# Antibody Fv mutants against UPF0235 protein CO001_02975

Target, bacterial UPF0235 protein CO001_02975: MLIKVKVFPNSQKEEVVQSDENTFEIKVRERPVQGKANARARTLLAEYLKIPPENLWLKKGARQRNKIFEILAERIMREPH

Starting Fv, numbered sequentially along each chain: VH: QVQLVQSGAEVKKPGSSVKVSCKASGGTFGNSRISWVRQAPGQGLEWMGWILPNYGLTNYAQKFQGRVIITADESSNTAYMELNSLKSEDTAVYYCAKESQARIVYDDDSSSDYFIIWGQGTMVTVSS VL: DIVLTQTPLSLPVSLGDQASISCRSSQSLSDSRGYLSLHWYLQKPGQSPKLLIYKISNRASGVPDRFSGSGSGTDFTLKISRVEAEDLGVYFCSQDGSFTPWTFGAGTKLELK

A model of the two together, with the target as the first chain:
Amino acid sequence: MLIKVKVFPNSQKEEVVQSDENTFEIKVRERPVQGKANARARTLLAEYLKIPPENLWLKKGARQRNKIFEILAERIMREPH
Amino acid sequence: QVQLVQSGAEVKKPGSSVKVSCKASGGTFGNSRISWVRQAPGQGLEWMGWILPNYGLTNYAQKFQGRVIITADESSNTAYMELNSLKSEDTAVYYCAKESQARIVYDDDSSSDYFIIWGQGTMVTVSS
Amino acid sequence: DIVLTQTPLSLPVSLGDQASISCRSSQSLSDSRGYLSLHWYLQKPGQSPKLLIYKISNRASGVPDRFSGSGSGTDFTLKISRVEAEDLGVYFCSQDGSFTPWTFGAGTKLELK
């Protein structure tokens, strides 16, 4: 399952808004460097969806505001491996 | 205005199974998590598990792992909870619940538009 | 699992009284950047639970301003400034989060003396 996300780094507030069924706009405080903004956006999206962050994979757009995340159903399994 | 309508009351014998339905009326499940929660007579609420219908992802409470199966049919906007190997202790009202939230502000949540909708409940009685 | 302990379990009141209900969590809820949320519900006899307060202090839509929630860390409180007949029932605190089971307090029955 693919989720479209627009990330706004360097924001004063952290915010998740669902703008369409599988489309989100996410504000993060982190700077857009060393993947920090992407990592925080992933965490906030996972919390919004109430799923583990390891079930969200950044598929495209690591260096772009418009990103695609994929939900990995197989990763909801127990941790020990 | 989404409403959750559950299937009717059931009387079951020990060792059997029950499957309760929960239909979203007046809208869709969307990305919402559908949880199943039960309440034994005179007791508190006990979470059983959830499903994300759009993604088919499930999570079960440890107590019910191996006995509960939660499924959904997106085309009919209906979620199901099946509880197997019923015991008298499983006598309870079973609820489905759907969370809806279009916006979260994490640093100041006074402007969040969170709400949750509960189904009307389904009484399941397990007796010999 | 996060255990929520409510006190009191029964709270007899007269109409017009102020009421206060406590919820204590087995782990801190206030340091999560939105991972854990504490909510309050009212369940009237024969009805489903209804959301009163979400994220500690936010009133749900249609909830009168006589209801307020507060707290941080492990200690949370629901207050009713002037109890009305429609407020009678069982109050539950609950917590949920992305990575924890959804858990509930045992409930506090608000009832007439």

None of these binders has been made or assayed; all structures and binding effects are predictions.

## 1. L:Thr100Tyr

L:Thr100 sits in CDR-L3 (H: and L: mark the binder's heavy and light chains; target residues have no prefix). The starting design has no reliable placement, so its contacts are unknown. In the L:Thr100Tyr mutant, predicted recognition of the target is greatly improved. The tyrosine hydrogen-bonds to the Lys50 backbone, and its longer reach probably helps anchor the loop. This mutant becomes the baseline.

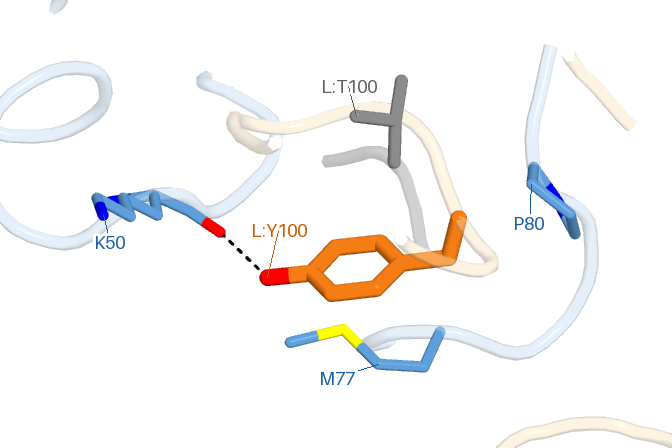
L:Thr100Tyr near Lys50, Met77 and Pro80, with the old binder laid onto the new pose (old side chain gray, new orange, target blue). The close-ups each come from a single predicted structure, whose polar contacts are dashed; the text goes by what most predictions agree on, which may be fewer bonds.

## 2. L:Gly97Asp

L:Gly97, also in CDR-L3, grazes Lys50. The mutant's predicted affinity is much lower than the baseline's. No dependable binding geometry emerges, although an acid might seem to suit a nearby lysine. The loop may need glycine's small size or backbone freedom.

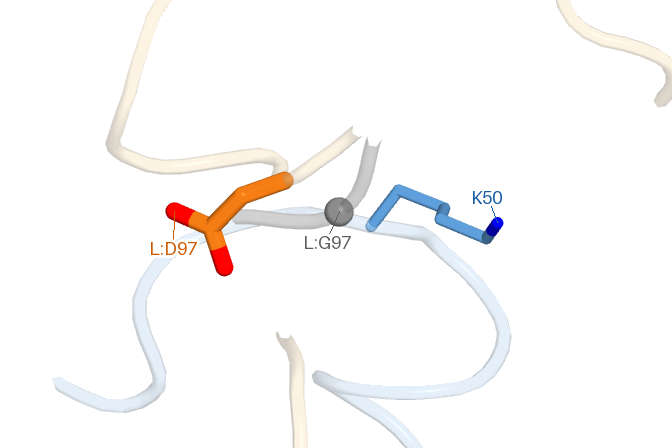
L:Gly97Asp beside target Lys50.

## 3. L:Gly97Arg

The same glycine, at the edge of Lys50, becomes a long cation. The binder bearing L:Gly97Arg is predicted to stick far worse than the baseline. The arginine finds no lasting partner. Contacts appear elsewhere, but the H:Glu99 salt bridge to Lys50 disappears, as does packing of H:Trp50 and L:Ser98 against Ile51. Added bulk probably disturbs this cluster.

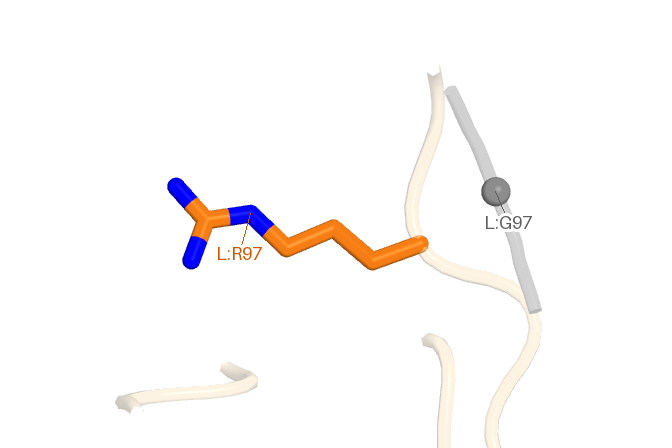
L:Gly97Arg, old binder laid onto the new pose, with no target residue near enough to draw.

## 4. H:Ala102Val

H:Ala102 in CDR-H3 shares a backbone-to-backbone hydrogen bond with Gln18. What valine does to modelled binding is weaken it. The bond survives, while L:Ser98 loses its packing against Ile51. A branched side chain may fit less easily, but the local contacts do not explain the loss.

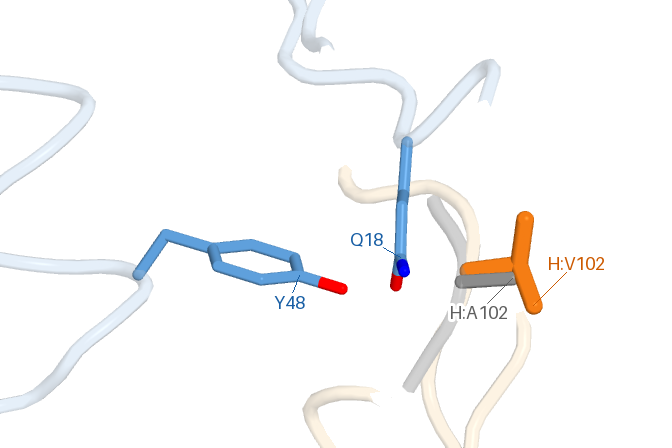
H:Ala102Val with target Gln18 and Tyr48.

## 5. L:Gly97Gln

This replacement puts a neutral amide where glycine brushes Lys50. Predicted verdict against the baseline: a large loss. Glutamine makes no stable contact, and the binder shifts. L:Ser32 gains a backbone hydrogen bond to Glu47, but H:Arg33 releases the Leu49 backbone, H:Trp50 leaves Ile51 and L:Tyr35 leaves Glu47. Charge alone therefore seems not to be the problem.

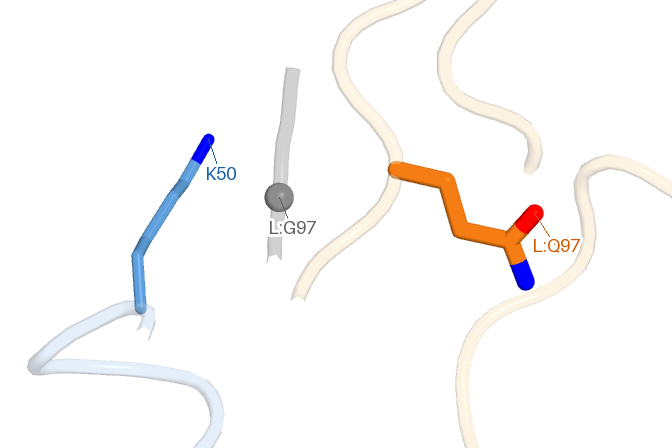
L:Gly97Gln beside target Lys50.

## 6. L:Gly97Asn

A shorter amide now replaces the glycine next to Lys50. In this mutant, computed recognition is much poorer than in the baseline. Asparagine holds nothing steadily, and hydrogen bonds from H:Arg33 and H:Tyr106 to the Leu49 and Leu44 backbones vanish. Acidic, basic and neutral replacements all fare badly, suggesting that the loop's shape depends on glycine.

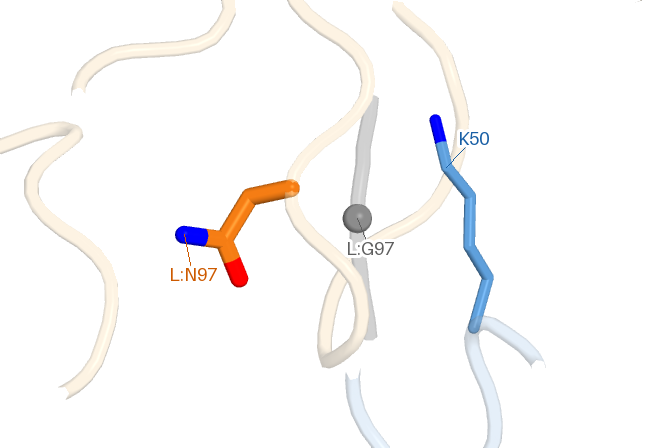
L:Gly97Asn beside target Lys50.

## 7. H:Asp107Gly

H:Asp107 in CDR-H3 forms a salt bridge with Arg29, rests against Lys13 and hydrogen-bonds to the Glu14 backbone, close to that residue's negative charge. The mutant's modelled affinity is far below the baseline's. Glycine keeps none of these contacts, and neighbouring H:Tyr106 loses its bond to Leu44. Removing the side chain probably both detaches and loosens this stretch.

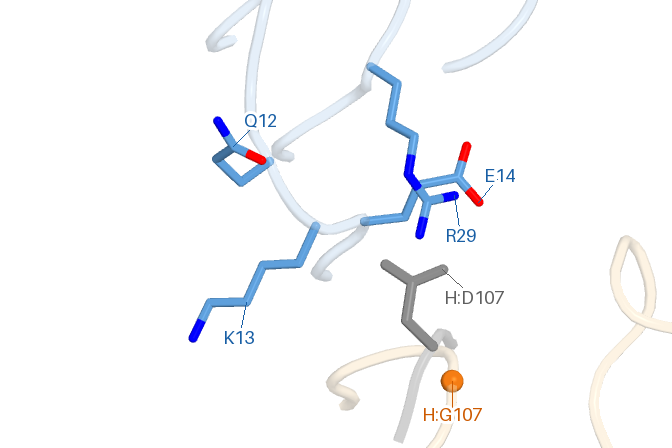
H:Asp107Gly among target Gln12, Lys13, Glu14 and Arg29.

## 8. H:Arg103Ser

H:Arg103 in CDR-H3 lies across Glu15 and Val17, pairing with the former's charge despite nearby Lys13. The binder bearing serine is expected to stick much worse than the baseline. It cannot be placed reliably on the target. Serine likely lacks both the reach for packing and the charge for the salt bridge.

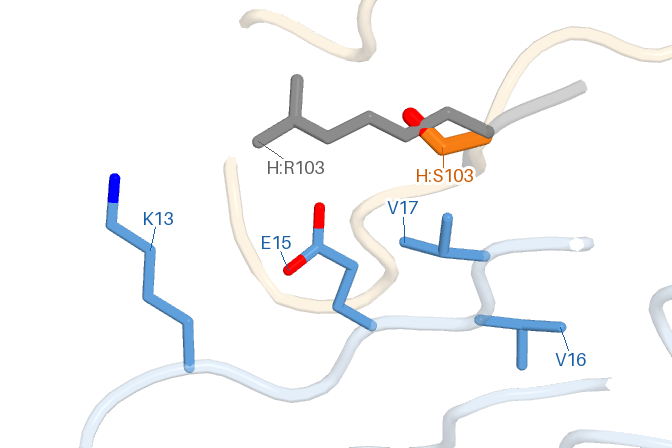
H:Arg103Ser with target Lys13, Glu15, Val16 and Val17.

## 9. L:Asp96Glu

L:Asp96 in CDR-L3 forms a salt bridge with Lys50. Lengthening it by one methylene sharply weakens predicted binding. Glutamate still touches Lys50, but the bridge is gone, as is the one from H:Glu99. The acids around this lysine apparently need exact spacing as well as charge.

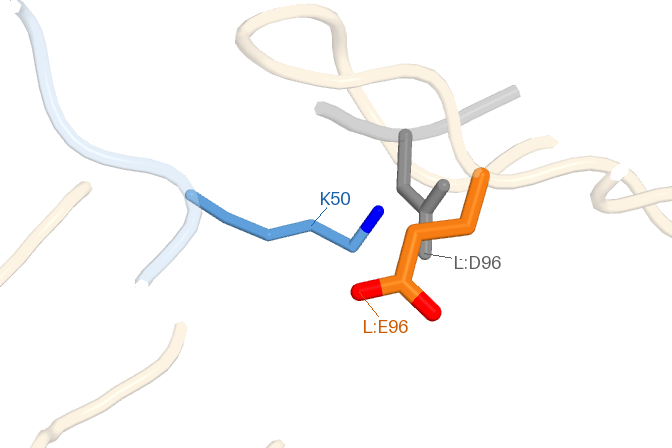
L:Asp96Glu beside target Lys50.

## 10. H:Tyr55Asn

H:Tyr55 in CDR-H2 leans on Met1 and Ile3. Computed verdict for asparagine: a large loss against the baseline. The model no longer settles on a trustworthy complex. A small polar amide probably cannot cover this hydrophobic strand surface as the ring does.

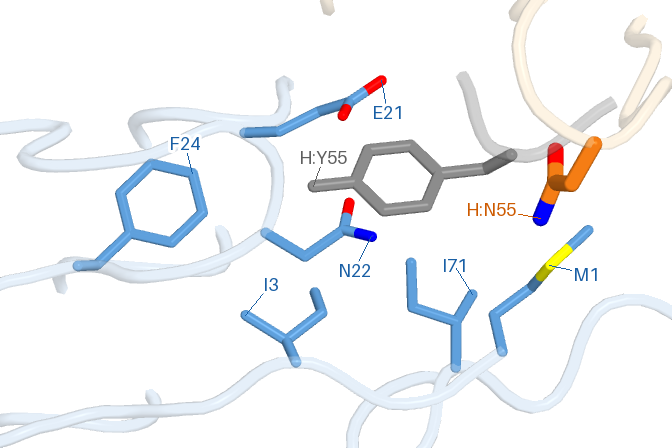
H:Tyr55Asn laid onto the earlier pose, near target Met1, Ile3, Phe24 and Ile71.

## 11. H:Asp107Gln

Glutamine replaces the aspartate that contacts Lys13, Glu14 and Arg29. In this mutant, predicted recognition is poorer than in the baseline. Glutamine keeps the bond to the Glu14 backbone, adds one to its side chain and packs against Glu14 and Arg29, but forms no salt bridge. The loss is milder than with glycine, suggesting that these contacts partly make up for the missing charge pair.

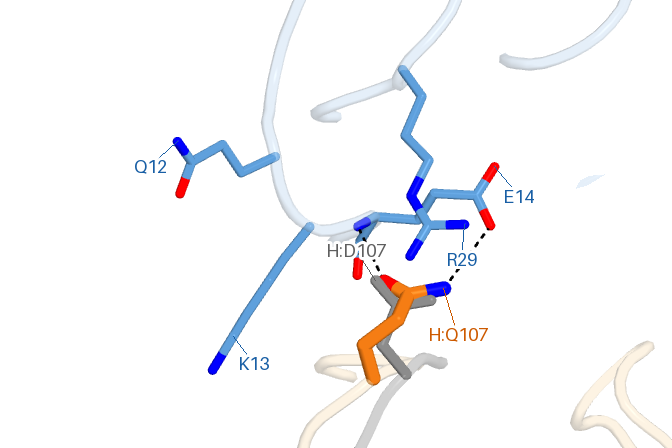
H:Asp107Gln among target Gln12, Lys13, Glu14 and Arg29.

## 12. L:Tyr100Leu

L:Tyr100 hydrogen-bonds to the Lys50 backbone. With leucine, computed affinity is much lower than the baseline's. Leucine has no persistent contact. L:Phe99 settles against Ile51, Pro52 and Pro53, while H:Trp50 and L:Ser98 lose Ile51. Hydrophobicity alone seems insufficient without tyrosine's reach and hydroxyl.

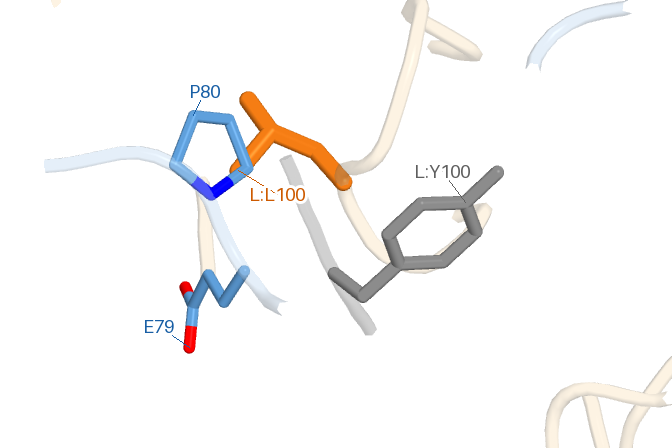
L:Tyr100Leu near target Glu79 and Pro80, old binder laid onto the new pose.

## 13. L:Tyr35Asn

L:Tyr35 in CDR-L1 rests on Glu47, in a target helix. The binder bearing asparagine is predicted to stick worse than the baseline. That contact lapses, L:Asp31 approaches the like-charged Glu47, and CDR-H3 loses backbone hydrogen bonds to Gln18 and Tyr48. Tyrosine's fit may help set the binder's angle against the helix.

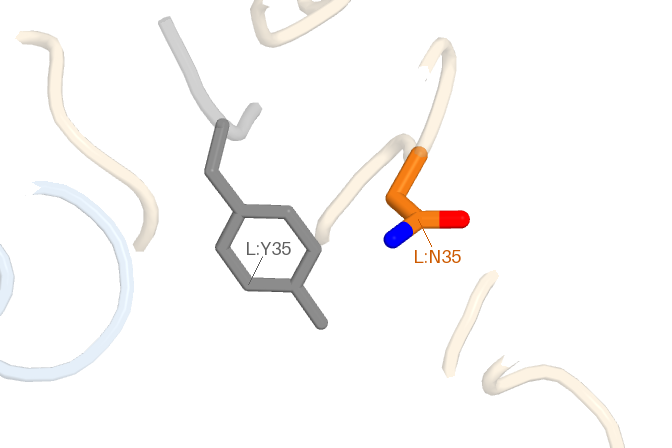
L:Tyr35Asn, old binder laid onto the new pose, with no target residue near enough to draw.

## 14. H:Arg33Ala

H:Arg33 in CDR-H1 hydrogen-bonds to the Leu49 backbone and lies against Lys50, although both side chains are positive. What alanine does to modelled binding is weaken it greatly. No convincing placement remains. The arginine's bond and packing probably outweigh any repulsion.

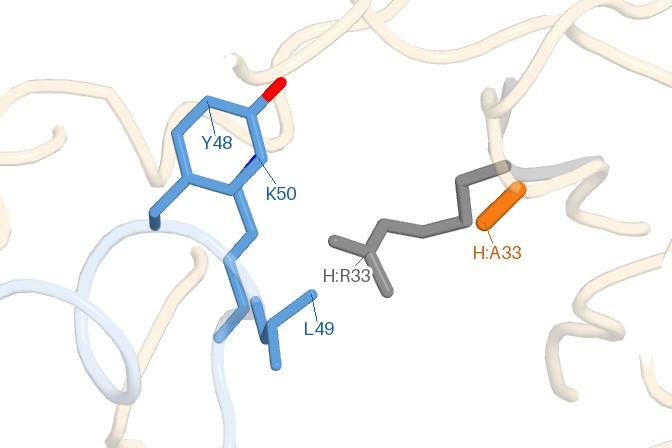
H:Arg33Ala laid onto the earlier pose, with target Tyr48, Leu49 and Lys50.

## 15. H:Ile104Met

H:Ile104 in CDR-H3 pairs its backbone with that of Val16 and packs against Tyr48. Predicted verdict for methionine: a gain. Both contacts persist, and H:Gln101 now also packs against Tyr48, while L:Ser98 loses its packing on Ile51. The flexible, unbranched side chain may let the loop settle around Tyr48. This mutant, which retains L:Tyr100, becomes the baseline.

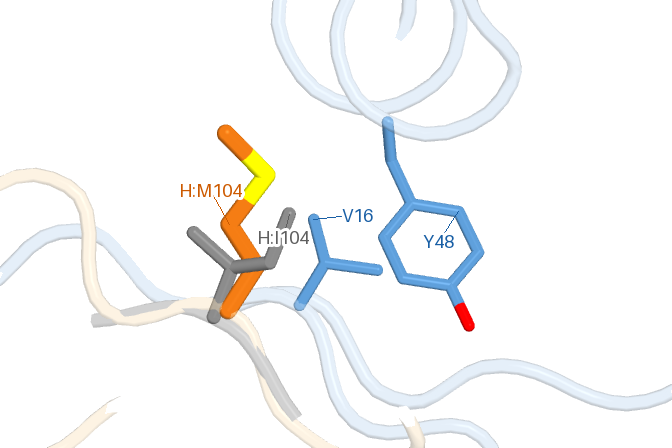
H:Ile104Met with target Val16 and Tyr48.

## 16. L:Arg33Glu

L:Arg33 in CDR-L1 has no consistent target partner. In the charge-reversed mutant, predicted recognition is far poorer than in the new baseline. Glutamate forms a salt bridge with Arg78, but H:Asn31 loses its hydrogen bond to Gln18 and H:Leu57 leaves Met1. The new pair may draw the binder away from more valuable heavy-chain contacts.

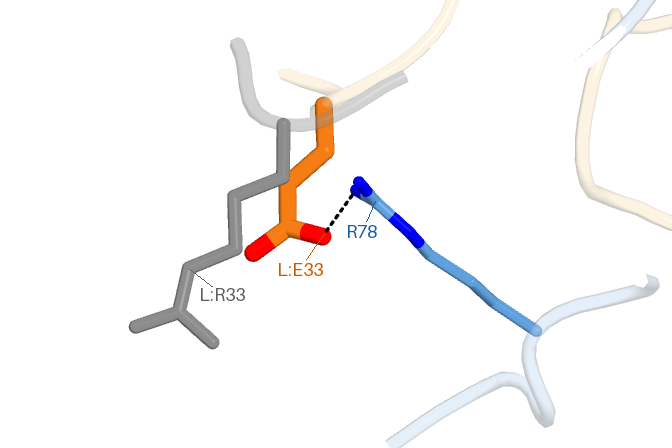
L:Arg33Glu beside target Arg78.

## 17. L:Tyr35Trp

A larger aromatic replaces the tyrosine resting on Glu47. The mutant's expected affinity is much lower than the baseline's. Tryptophan only skims Glu47. Since asparagine also loses ground, the site seems to prefer tyrosine's particular size and shape.

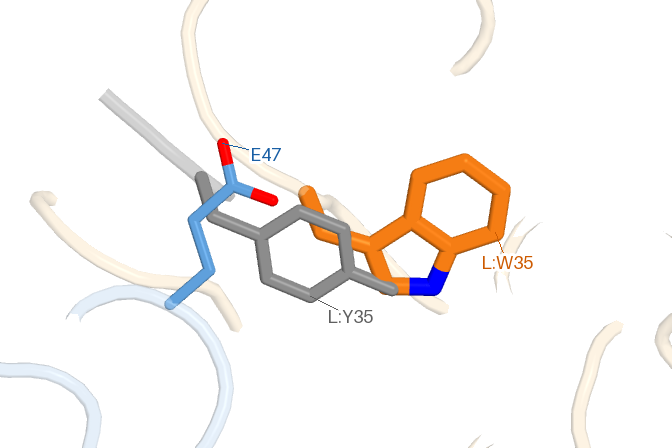
L:Tyr35Trp beside target Glu47.

## What the predictions favor

The best design carries L:Thr100Tyr and H:Ile104Met. It is predicted to bind far better than the start, with moderate confidence in its interface.

Final sequence: VH: QVQLVQSGAEVKKPGSSVKVSCKASGGTFGNSRISWVRQAPGQGLEWMGWILPNYGLTNYAQKFQGRVIITADESSNTAYMELNSLKSEDTAVYYCAKESQARMVYDDDSSSDYFIIWGQGTMVTVSS VL: DIVLTQTPLSLPVSLGDQASISCRSSQSLSDSRGYLSLHWYLQKPGQSPKLLIYKISNRASGVPDRFSGSGSGTDFTLKISRVEAEDLGVYFCSQDGSFYPWTFGAGTKLELK

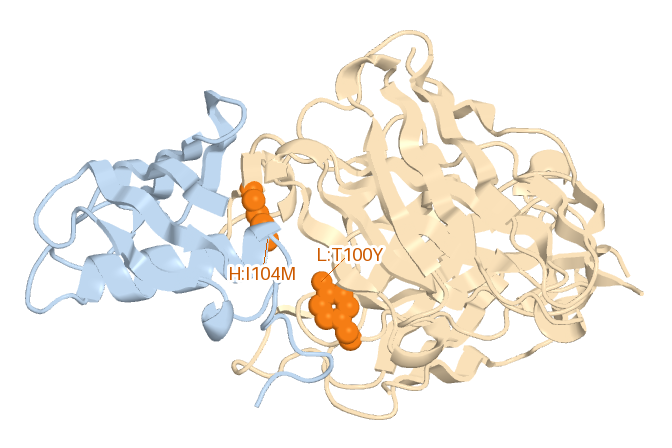
The final complex, target pale blue and binder pale orange, with side chains that differ from the start as orange spheres.

The predictions favor a CDR-H3 that runs along the target's backbone, with H:Ala102, H:Met104 and H:Tyr106 bonding to Gln18, Val16 and Glu14. Alanine and methionine do better there than the branched alternatives compared. Complementary charges support this stretch: H:Arg103 for Glu15 and H:Asp107 for Arg29.

Around Lys50, the favored arrangement is a short acid at L:Asp96 alongside H:Glu99, with H:Arg33 and L:Tyr100 reaching the target's backbone and L:Gly97 left as glycine. Tyrosine suits both H:Tyr55, on the hydrophobic patch of Met1, Ile3 and Ile71, and L:Tyr35, against Glu47.

The models argue against adding a side chain at L:Gly97, trimming the contacting arginines and tyrosines, enlarging L:Asp96 or L:Tyr35, and gaining a peripheral salt bridge at the cost of established contacts.